The binder covers a surface of strands, helix and adjoining loops on a type II toxin-antitoxin system HicA family toxin from Devosia. Arginine and lysine side chains give this surface positive charge, while a valine and an isoleucine on the strands offer a nonpolar patch. The binder is a nanobody, with three variable loops (CDR1, CDR2 and CDR3) on a supporting framework.

Target sequence: MLSDSREIVRRLEADGFALVSTRGSHHKYRHSGTGRVVILPHPRRDIPIGTVRSIYRQAGWSTDDSH

Starting nanobody: QVQLQESGGGLVQPGGSLRLSCAASGLISDDNVMSWYRQAPGKERELVATTFWDDFPPQYADSVKGRFTISRDNAKNTVSLQMNSLKPEDTAVYYCNLLDYSEDGIEEYWGQGTQVTVSS

Computed backbone of the complex, before any changes:
Amino acid sequence: MLSDSREIVRRLEADGFALVSTRGSHHKYRHSGTGRVVILPHPRRDIPIGTVRSIYRQAGWSTDDSH
Amino acid sequence: QVQLQESGGGLVQPGGSLRLSCAASGLISDDNVMSWYRQAPGKERELVATTFWDDFPPQYADSVKGRFTISRDNAKNTVSLQMNSLKPEDTAVYYCNLLDYSEDGIEEYWGQGTQVTVSS
Repeated sequence: MLSDSREIVRRLEADGFALVSTRGSHHKYRHSGTGRVVILPHPRRDIPIGTVRSIYRQAGWSTDDSH
Repeated sequence: QVQLQESGGGLVQPGGSLRLSCAASGLISDDNVMSWYRQAPGKERELVATTFWDDFPPQYADSVKGRFTISRDNAKNTVSLQMNSLKPEDTAVYYCNLLDYSEDGIEEYWGQGTQVTVSS
């Protein structure tokens, strides 16, 4: 899983999310097609794994590394 | 330590209604997001509805849009889910979720879940 907010934001944008608001370090992204909303700390390196899993869940990304 | 307690689950016939409630206790910042998730047996947990600390509109999964309404009472840190026109496919354990946003990250809390069964 990605743990740098800049990499996460690049992936969000590639998936069709766009920035819609900010509050402090928390950036809110929304996917116009699905209506999903992701709020993450940005910019931040080495985001803790628990926070990364929450971001992935918000985005609808798989958090399971095995199939 | 934040704790979430769901209530309002039960057995209901198709077309019926239920209102779920979730109360958050403990020290919570003003910057929090409350959601309902659900998980049916053999399925992955899925997002149902989300409400935000600001005036951003609530979010709904397509499968519940128009039937479910999420609302929150920020003074009581309580979120509710009004479920109308229930269908057998709405049968699941419903979980309250809280994301508490701080300068250091996101603290995530889950309730124990409340069973909703829609069956004739």

Residues are numbered sequentially along each chain, not by an antibody scheme. All structures and effects described here come from computation, not from experiment.

At the start, CDR1 meets target Arg23, CDR2 lies over the strands around target Val37, and CDR3 reaches from target His26 and Ile39 to the helix bearing Thr51 and Arg57. Each mutant is made from the best design so far and compared with it.

## Mutant 1: Y101F

What happens when Y101F removes the hydroxyl from a CDR3 tyrosine?

Prediction: Computed binding stays about the same. Binder Tyr101 rests against target His26 and Ile39 and hydrogen-bonds to the Ile39 backbone. Phenylalanine keeps the packing without the bond, which suggests that the hydroxyl adds little. The replacement is not carried forward.

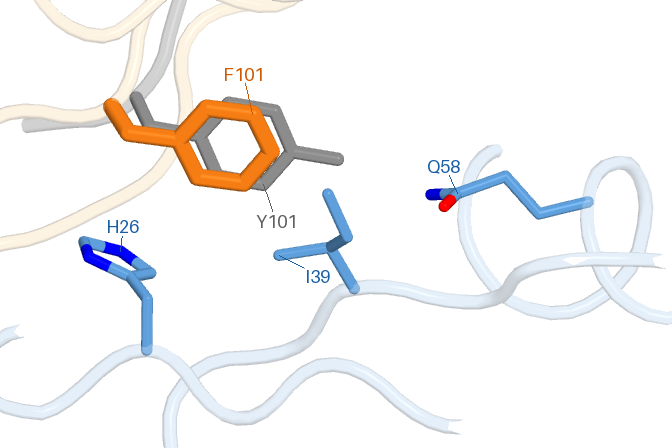
Y101F with target His26, Ile39 and Gln58; close-ups show the old side chain in gray, the new one in orange and target residues in blue. Each close-up shows one of several predicted models, with close polar atoms joined by dashes; the text counts only contacts that most of the models share.

## Mutant 2: G105T

How does G105T, which gives a CDR3 glycine a branched side chain, affect the design?

Prediction: There is no real change in computed binding. The glycine only grazes target His26 and Arg44. Threonine does likewise and also brushes target Thr51, so it seems to fit without forming a firm contact. Glycine stays.

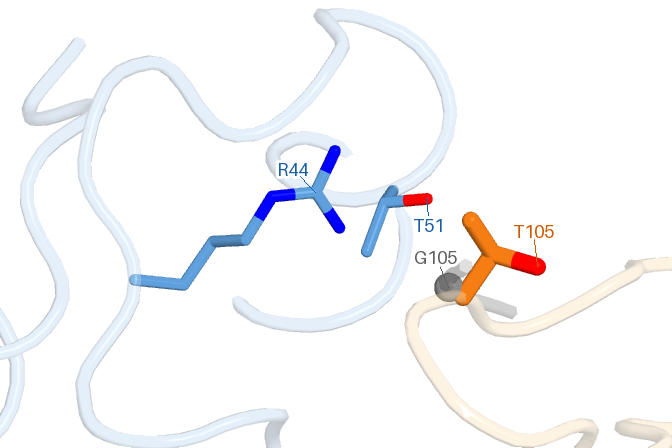
G105T beside target Arg44 and Thr51.

## Mutant 3: W53E and S102Q

What follows from pairing W53E in CDR2 with S102Q in CDR3?

Prediction: Computed binding holds roughly level. Binder Trp53 lies against target Ile39, whereas glutamate finds no lasting partner. Binder Ser102 hydrogen-bonds through its backbone to target His26, which glutamine hardly reaches. Neither original contact appears essential, though the replacements are not tested separately. The pair is set aside.

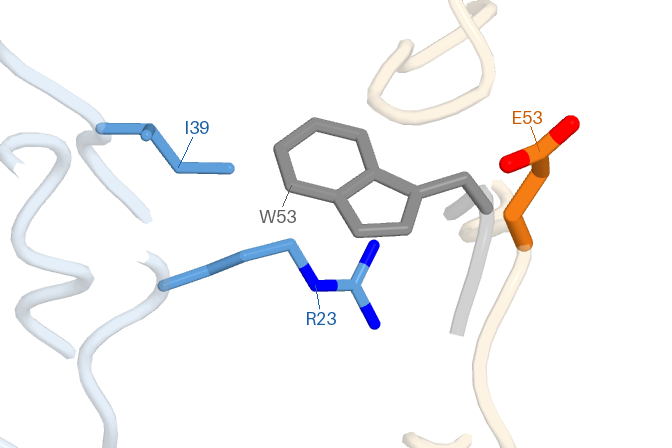
W53E with target Arg23 and Ile39.

## Mutant 4: Y101F and D104S

What if Y101F is combined with D104S, which removes a negative charge from CDR3?

Prediction: The pair leaves computed binding about where it was. Binder Phe101 keeps the ring contacts with target His26 and Ile39. The backbone hydrogen bond from binder Asp104 to target Arg44 fades to a glancing contact with serine, apparently at little cost. Neither replacement is adopted.

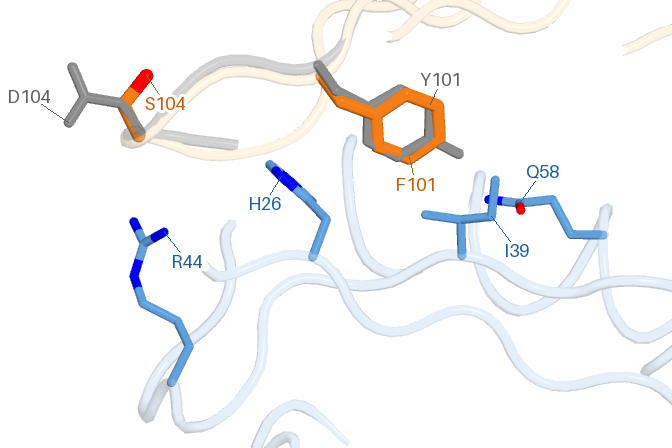
Y101F and D104S among target His26, Ile39, Arg44 and Gln58.

## Mutant 5: Y101N

How does the design respond to Y101N, a small polar amide in place of the ring?

Prediction: Computed binding goes down. Binder Tyr101 sits against target His26 and Ile39, but with asparagine the complex cannot be modelled reliably, so the new contacts are unknown. Since phenylalanine is tolerated, losing the ring is the likely cause. The replacement is dropped.

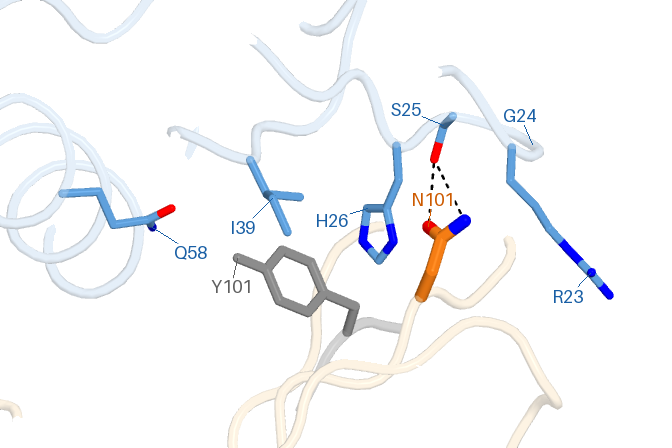
Y101N with nearby target residues, including Arg23, His26 and Ile39.

## Mutant 6: G105S

What does G105S, adding a small hydroxyl-bearing side chain, do?

Prediction: Computed binding is essentially unchanged. Glycine skims target His26 and Arg44, and serine skims only His26. As with threonine, there seems to be room for a small side chain but no reward for it. The starting design stands.

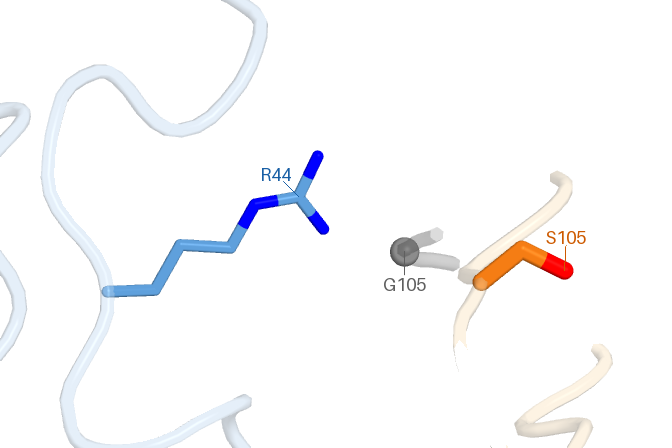
G105S near target Arg44.

## Mutant 7: Y101G

What is the effect of Y101G, which removes the side chain altogether?

Prediction: With glycine, computed binding goes down. No dependable arrangement of the complex emerges to compare with tyrosine's contacts at target His26 and Ile39. Glycine has no ring to lay on them and may also loosen the loop, a reading consistent with the asparagine result. It is not kept.

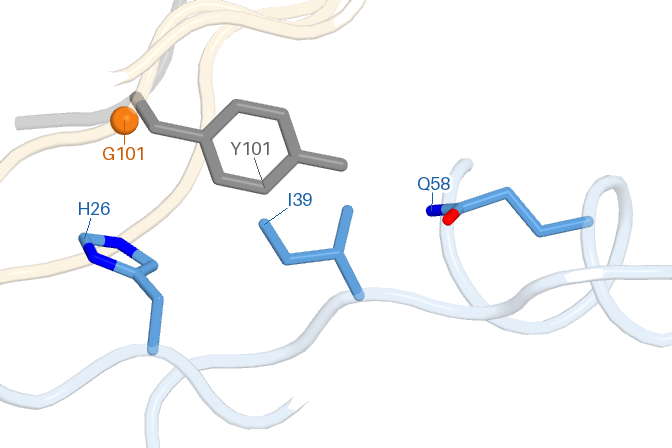
Y101G with target His26, Ile39 and Gln58.

## Mutant 8: S102Y

What happens when S102Y puts a large ring at the next CDR3 position?

Prediction: Computed binding hardly moves. Tyrosine preserves serine's hydrogen bond to target His26, which uses the binder's backbone and so needs no particular side-chain group. Binder Asp104 also settles against target Arg44, without evident benefit. Serine is retained.

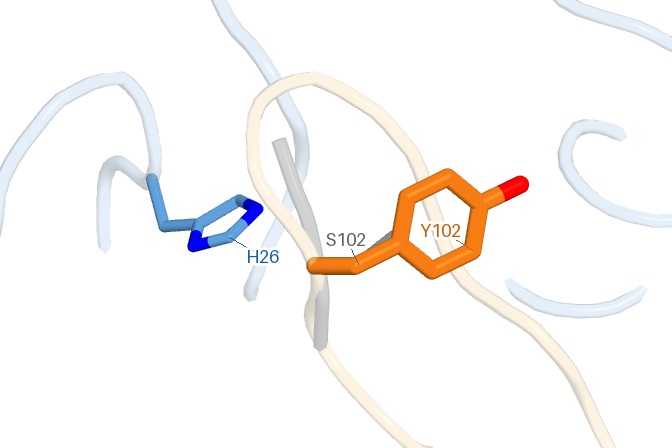
S102Y beside target His26.

## Mutant 9: S102G

And if S102G strips that position of its side chain?

Prediction: Again computed binding is about the same. The backbone bond to target His26 dwindles to a light touch. Binder Gln59 shifts its packing from target Arg36 to Val37, while binder Tyr37 and Phe56 come away from target Arg57 and Val37, respectively. The interface seems to absorb these shifts, and the starting design remains the best so far.

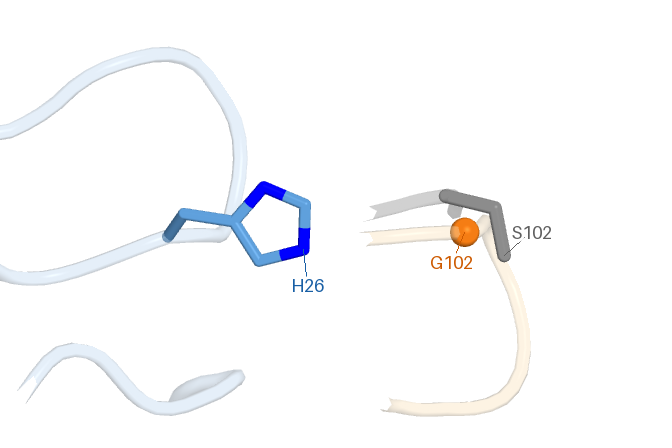
S102G beside target His26.

## Mutant 10: Q59Y

How does Q59Y, exchanging a CDR2 amide for an aromatic ring, fare?

Prediction: Computed binding goes up. Binder Gln59 lies against target Gly35 and Arg36 and hydrogen-bonds to the backbone of target Val37. Tyrosine gives up the bond but keeps the packing. A flat ring plausibly covers the exposed glycine backbone and the arginine's long side chain better than a flexible amide does. Q59Y is carried forward.

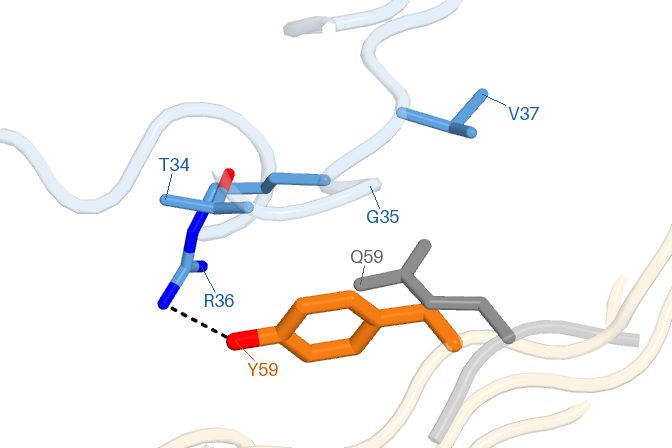
Q59Y with target Thr34, Gly35, Arg36 and Val37.

## Mutant 11: S102D

What comes of adding a negative charge to CDR3 with S102D?

Prediction: Computed binding remains much as before. Aspartate keeps the backbone hydrogen bond to target His26 but forms no salt bridge, and binder Tyr37 loses its packing against target Arg57. A negative charge alone seems to offer little here, even against a basic surface. S102D is left behind.

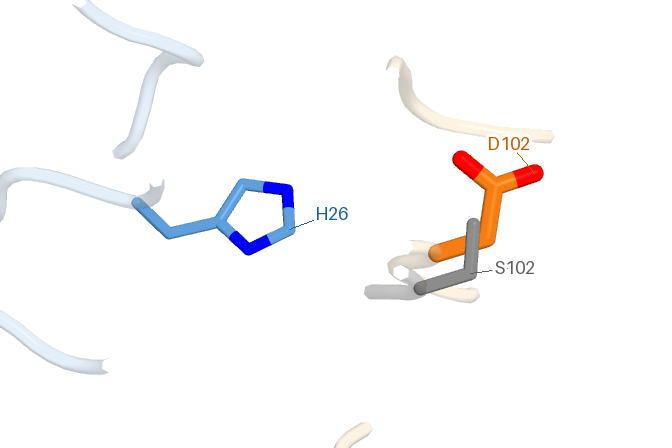
S102D next to target His26.

## Mutant 12: D31F and Y101F

What happens when D31F and Y101F place phenylalanines in CDR1 and CDR3?

Prediction: Together they make computed binding go up. Binder Asp31 both touches target Arg23 and forms a salt bridge with it; Phe31 keeps only the packing. Binder Tyr101, which in this design already lacks its hydrogen bond, passes its contacts with target His26 and Ile39 to Phe101.

Aromatic rings can lie favorably against arginine, and Y101F alone is neutral in the starting design, so D31F may be responsible. It is never tested alone, however, and the gain belongs to the pair. Both join Q59Y.

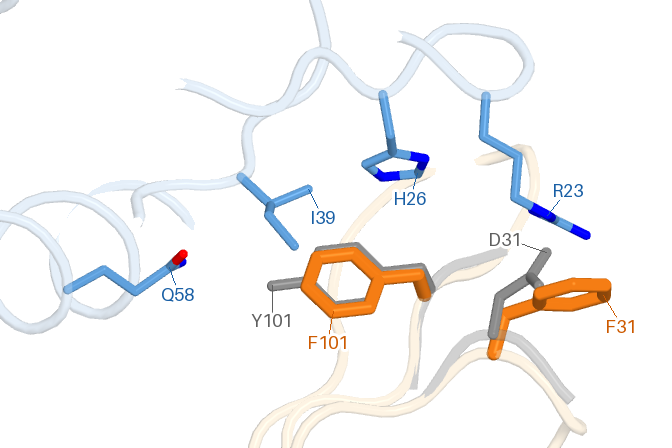
D31F and Y101F with target Arg23, His26, Ile39 and Gln58.

## Mutant 13: V33T

What does V33T, swapping a methyl group for a hydroxyl in CDR1, change?

Prediction: Computed binding goes up by a large margin. Both valine and threonine merely brush target Ile39, so direct contacts do not explain the gain.

Nearby, binder Asp30 gains a salt bridge with target Arg23, binder Phe31 reaches target His26, and binder Trp53 meets target Lys28. Binder Asp54 loses its salt bridge to that lysine, and binder Phe56 leaves target Val20 and Val37. Threonine may act indirectly, changing how CDR1 and CDR2 sit. V33T becomes part of the best design so far.

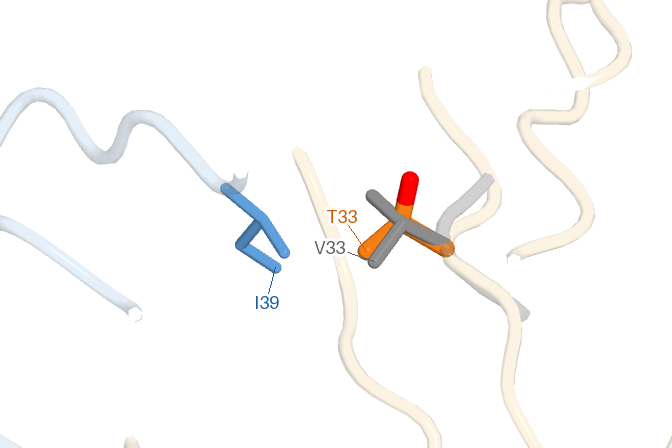
V33T near target Ile39.

## Mutant 14: F31I

How does F31I, trading an aromatic side chain for a branched aliphatic one, turn out?

Prediction: This time computed binding goes down. Binder Phe31 spans target Arg23 and His26, while isoleucine reaches only Arg23. The binder also loses Asp30's salt bridge to target Arg23, Trp53's packing against target Lys28, and Gly105's backbone bond to target His26.

Binder Asp54 and Phe56 regain target Lys28 and Val20, respectively, apparently without making up the difference. The ring's shape and reach seem to matter beyond being nonpolar. Phe31 stays.

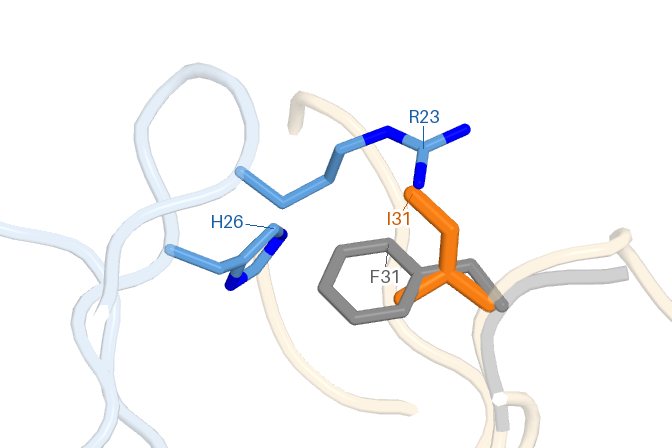
F31I with target Arg23 and His26.

## Mutant 15: E103D and G105D

What results when E103D shortens one acidic CDR3 side chain and G105D adds another?

Prediction: Computed binding comes out about even. Binder Glu103 has a backbone hydrogen bond to target Ser25, whereas Asp103 has no stable contact. Binder Asp105 keeps glycine's backbone bond to target His26 and adds a salt bridge to target Arg44 and a hydrogen bond to target Thr51. Gains and losses may cancel, or the new polar bonds may only repay the cost of shedding water. Neither replacement is kept.

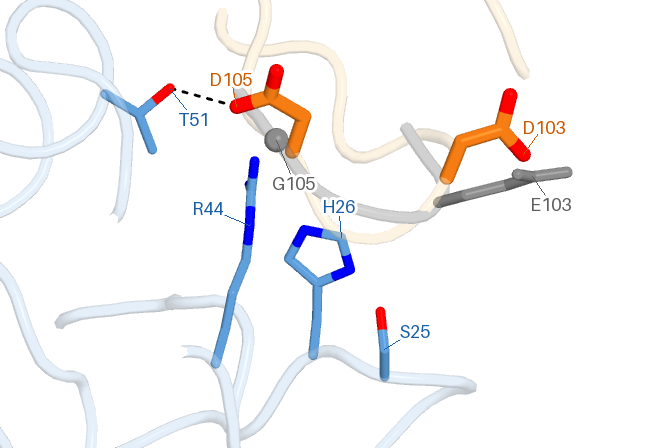
E103D and G105D with target Ser25, His26, Arg44 and Thr51.

## Mutant 16: D54L and G105H

What do D54L in CDR2 and G105H in CDR3 do together?

Prediction: For this pair, computed binding goes down. Binder Asp54 is in faint contact with target Lys28, and leucine holds no contact. Binder His105 preserves the backbone bond to target His26. Elsewhere, binder Leu47 leaves target Arg36, binder Phe56 regains target Val37, and binder Asp104 forms a salt bridge with target Arg44.

Removing a charge near the lysine or crowding CDR3 could be responsible, but the contacts do not settle it. Both replacements are discarded.

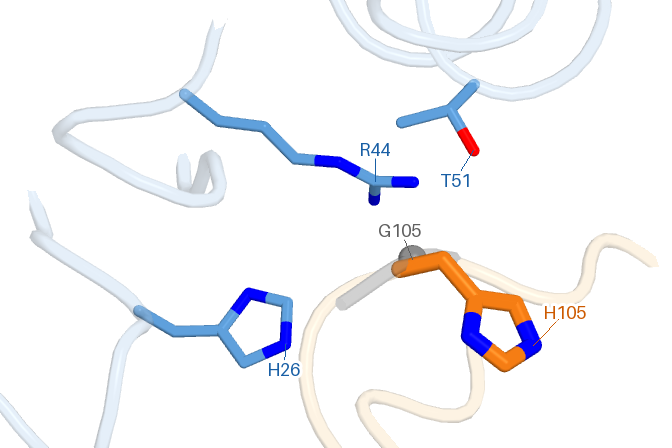
G105H with target His26, Arg44 and Thr51.

## Mutant 17: W53A

What happens when W53A cuts a CDR2 tryptophan back to a methyl group?

Prediction: Computed binding shows little change. Binder Trp53 lies against target Arg23, Lys28 and Ile39, and alanine maintains none of these contacts. Binder Phe31 now meets target Ile39, which may compensate. As the mutant containing W53E also suggests, a large residue at the interface can be dispensable. The design keeps Trp53.

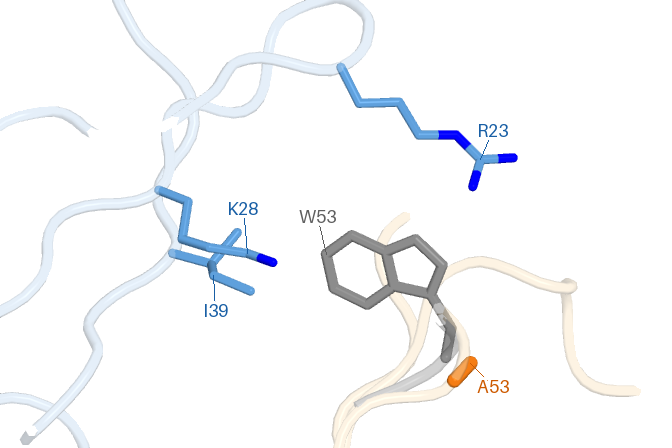
W53A with target Arg23, Lys28 and Ile39.

## Mutant 18: S102R

How does the design take S102R, a long, positively charged side chain in CDR3?

Prediction: Computed binding is roughly steady. In this design binder Ser102 only grazes target Ser25 and His26, and arginine grazes His26 alone. Binder Gly105 loses its backbone bond to that histidine with no clear penalty. Like the other side chains tried here, arginine appears to contribute little, and it is not adopted.

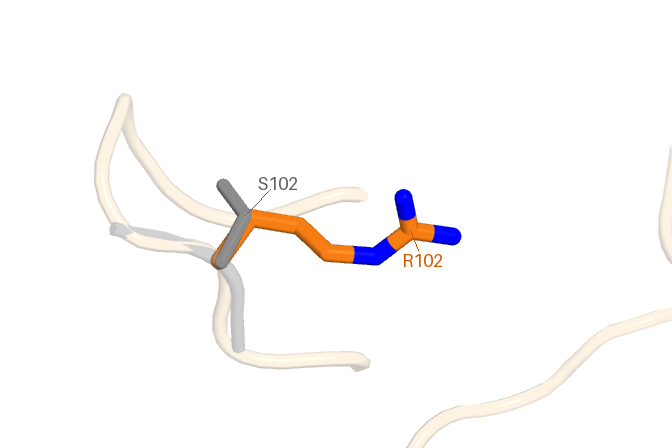
S102R, with no target residue close enough to be drawn.

## The final design

The best design overall carries D31F, V33T, Q59Y and Y101F. Its computed binding is far above that of the start, and its interface is predicted with confidence.

Final nanobody: QVQLQESGGGLVQPGGSLRLSCAASGLISDFNTMSWYRQAPGKERELVATTFWDDFPPYYADSVKGRFTISRDNAKNTVSLQMNSLKPEDTAVYYCNLLDFSEDGIEEYWGQGTQVTVSS

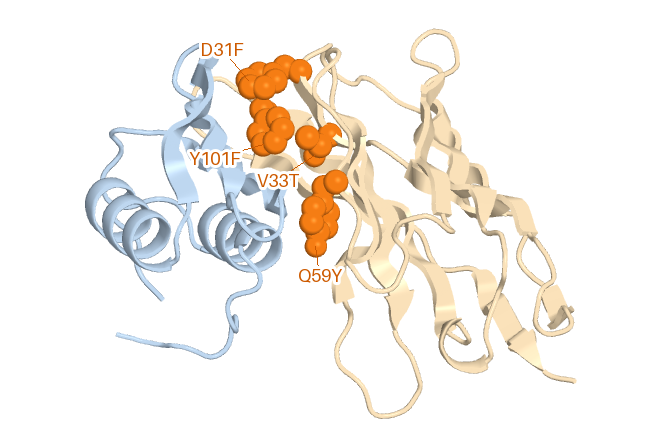
The whole final complex, with the target in pale blue, the binder in pale orange and side chains that differ from the start as orange spheres.

## What this target wants from a binder

The predictions favor aromatic rings laid across the target's strands: tyrosine at binder position 59 over target Gly35 and Arg36, phenylalanine at binder 31 across target Arg23 and His26, and either ring at binder 101 against target His26 and Ile39. They strongly favor threonine over valine at binder 33, probably for its influence on neighboring residues.

Around these positions, the final model pairs binder Asp30 and Glu108 with target Arg23 and Arg57, respectively, and sets binder Ile106 against the helix at target Thr51 and Ser54. These binder residues are never replaced, so their importance is untested.

Binder positions 53 and 102 accept very different side chains without predicted gain, and position 105 tolerates serine or threonine. The predictions disfavor asparagine or glycine at binder 101, isoleucine in place of the ring at binder 31, and D54L combined with G105H. Although this surface is positively charged, no mutant that adds an acidic residue raises computed binding, so well-placed rings are the better-supported choice.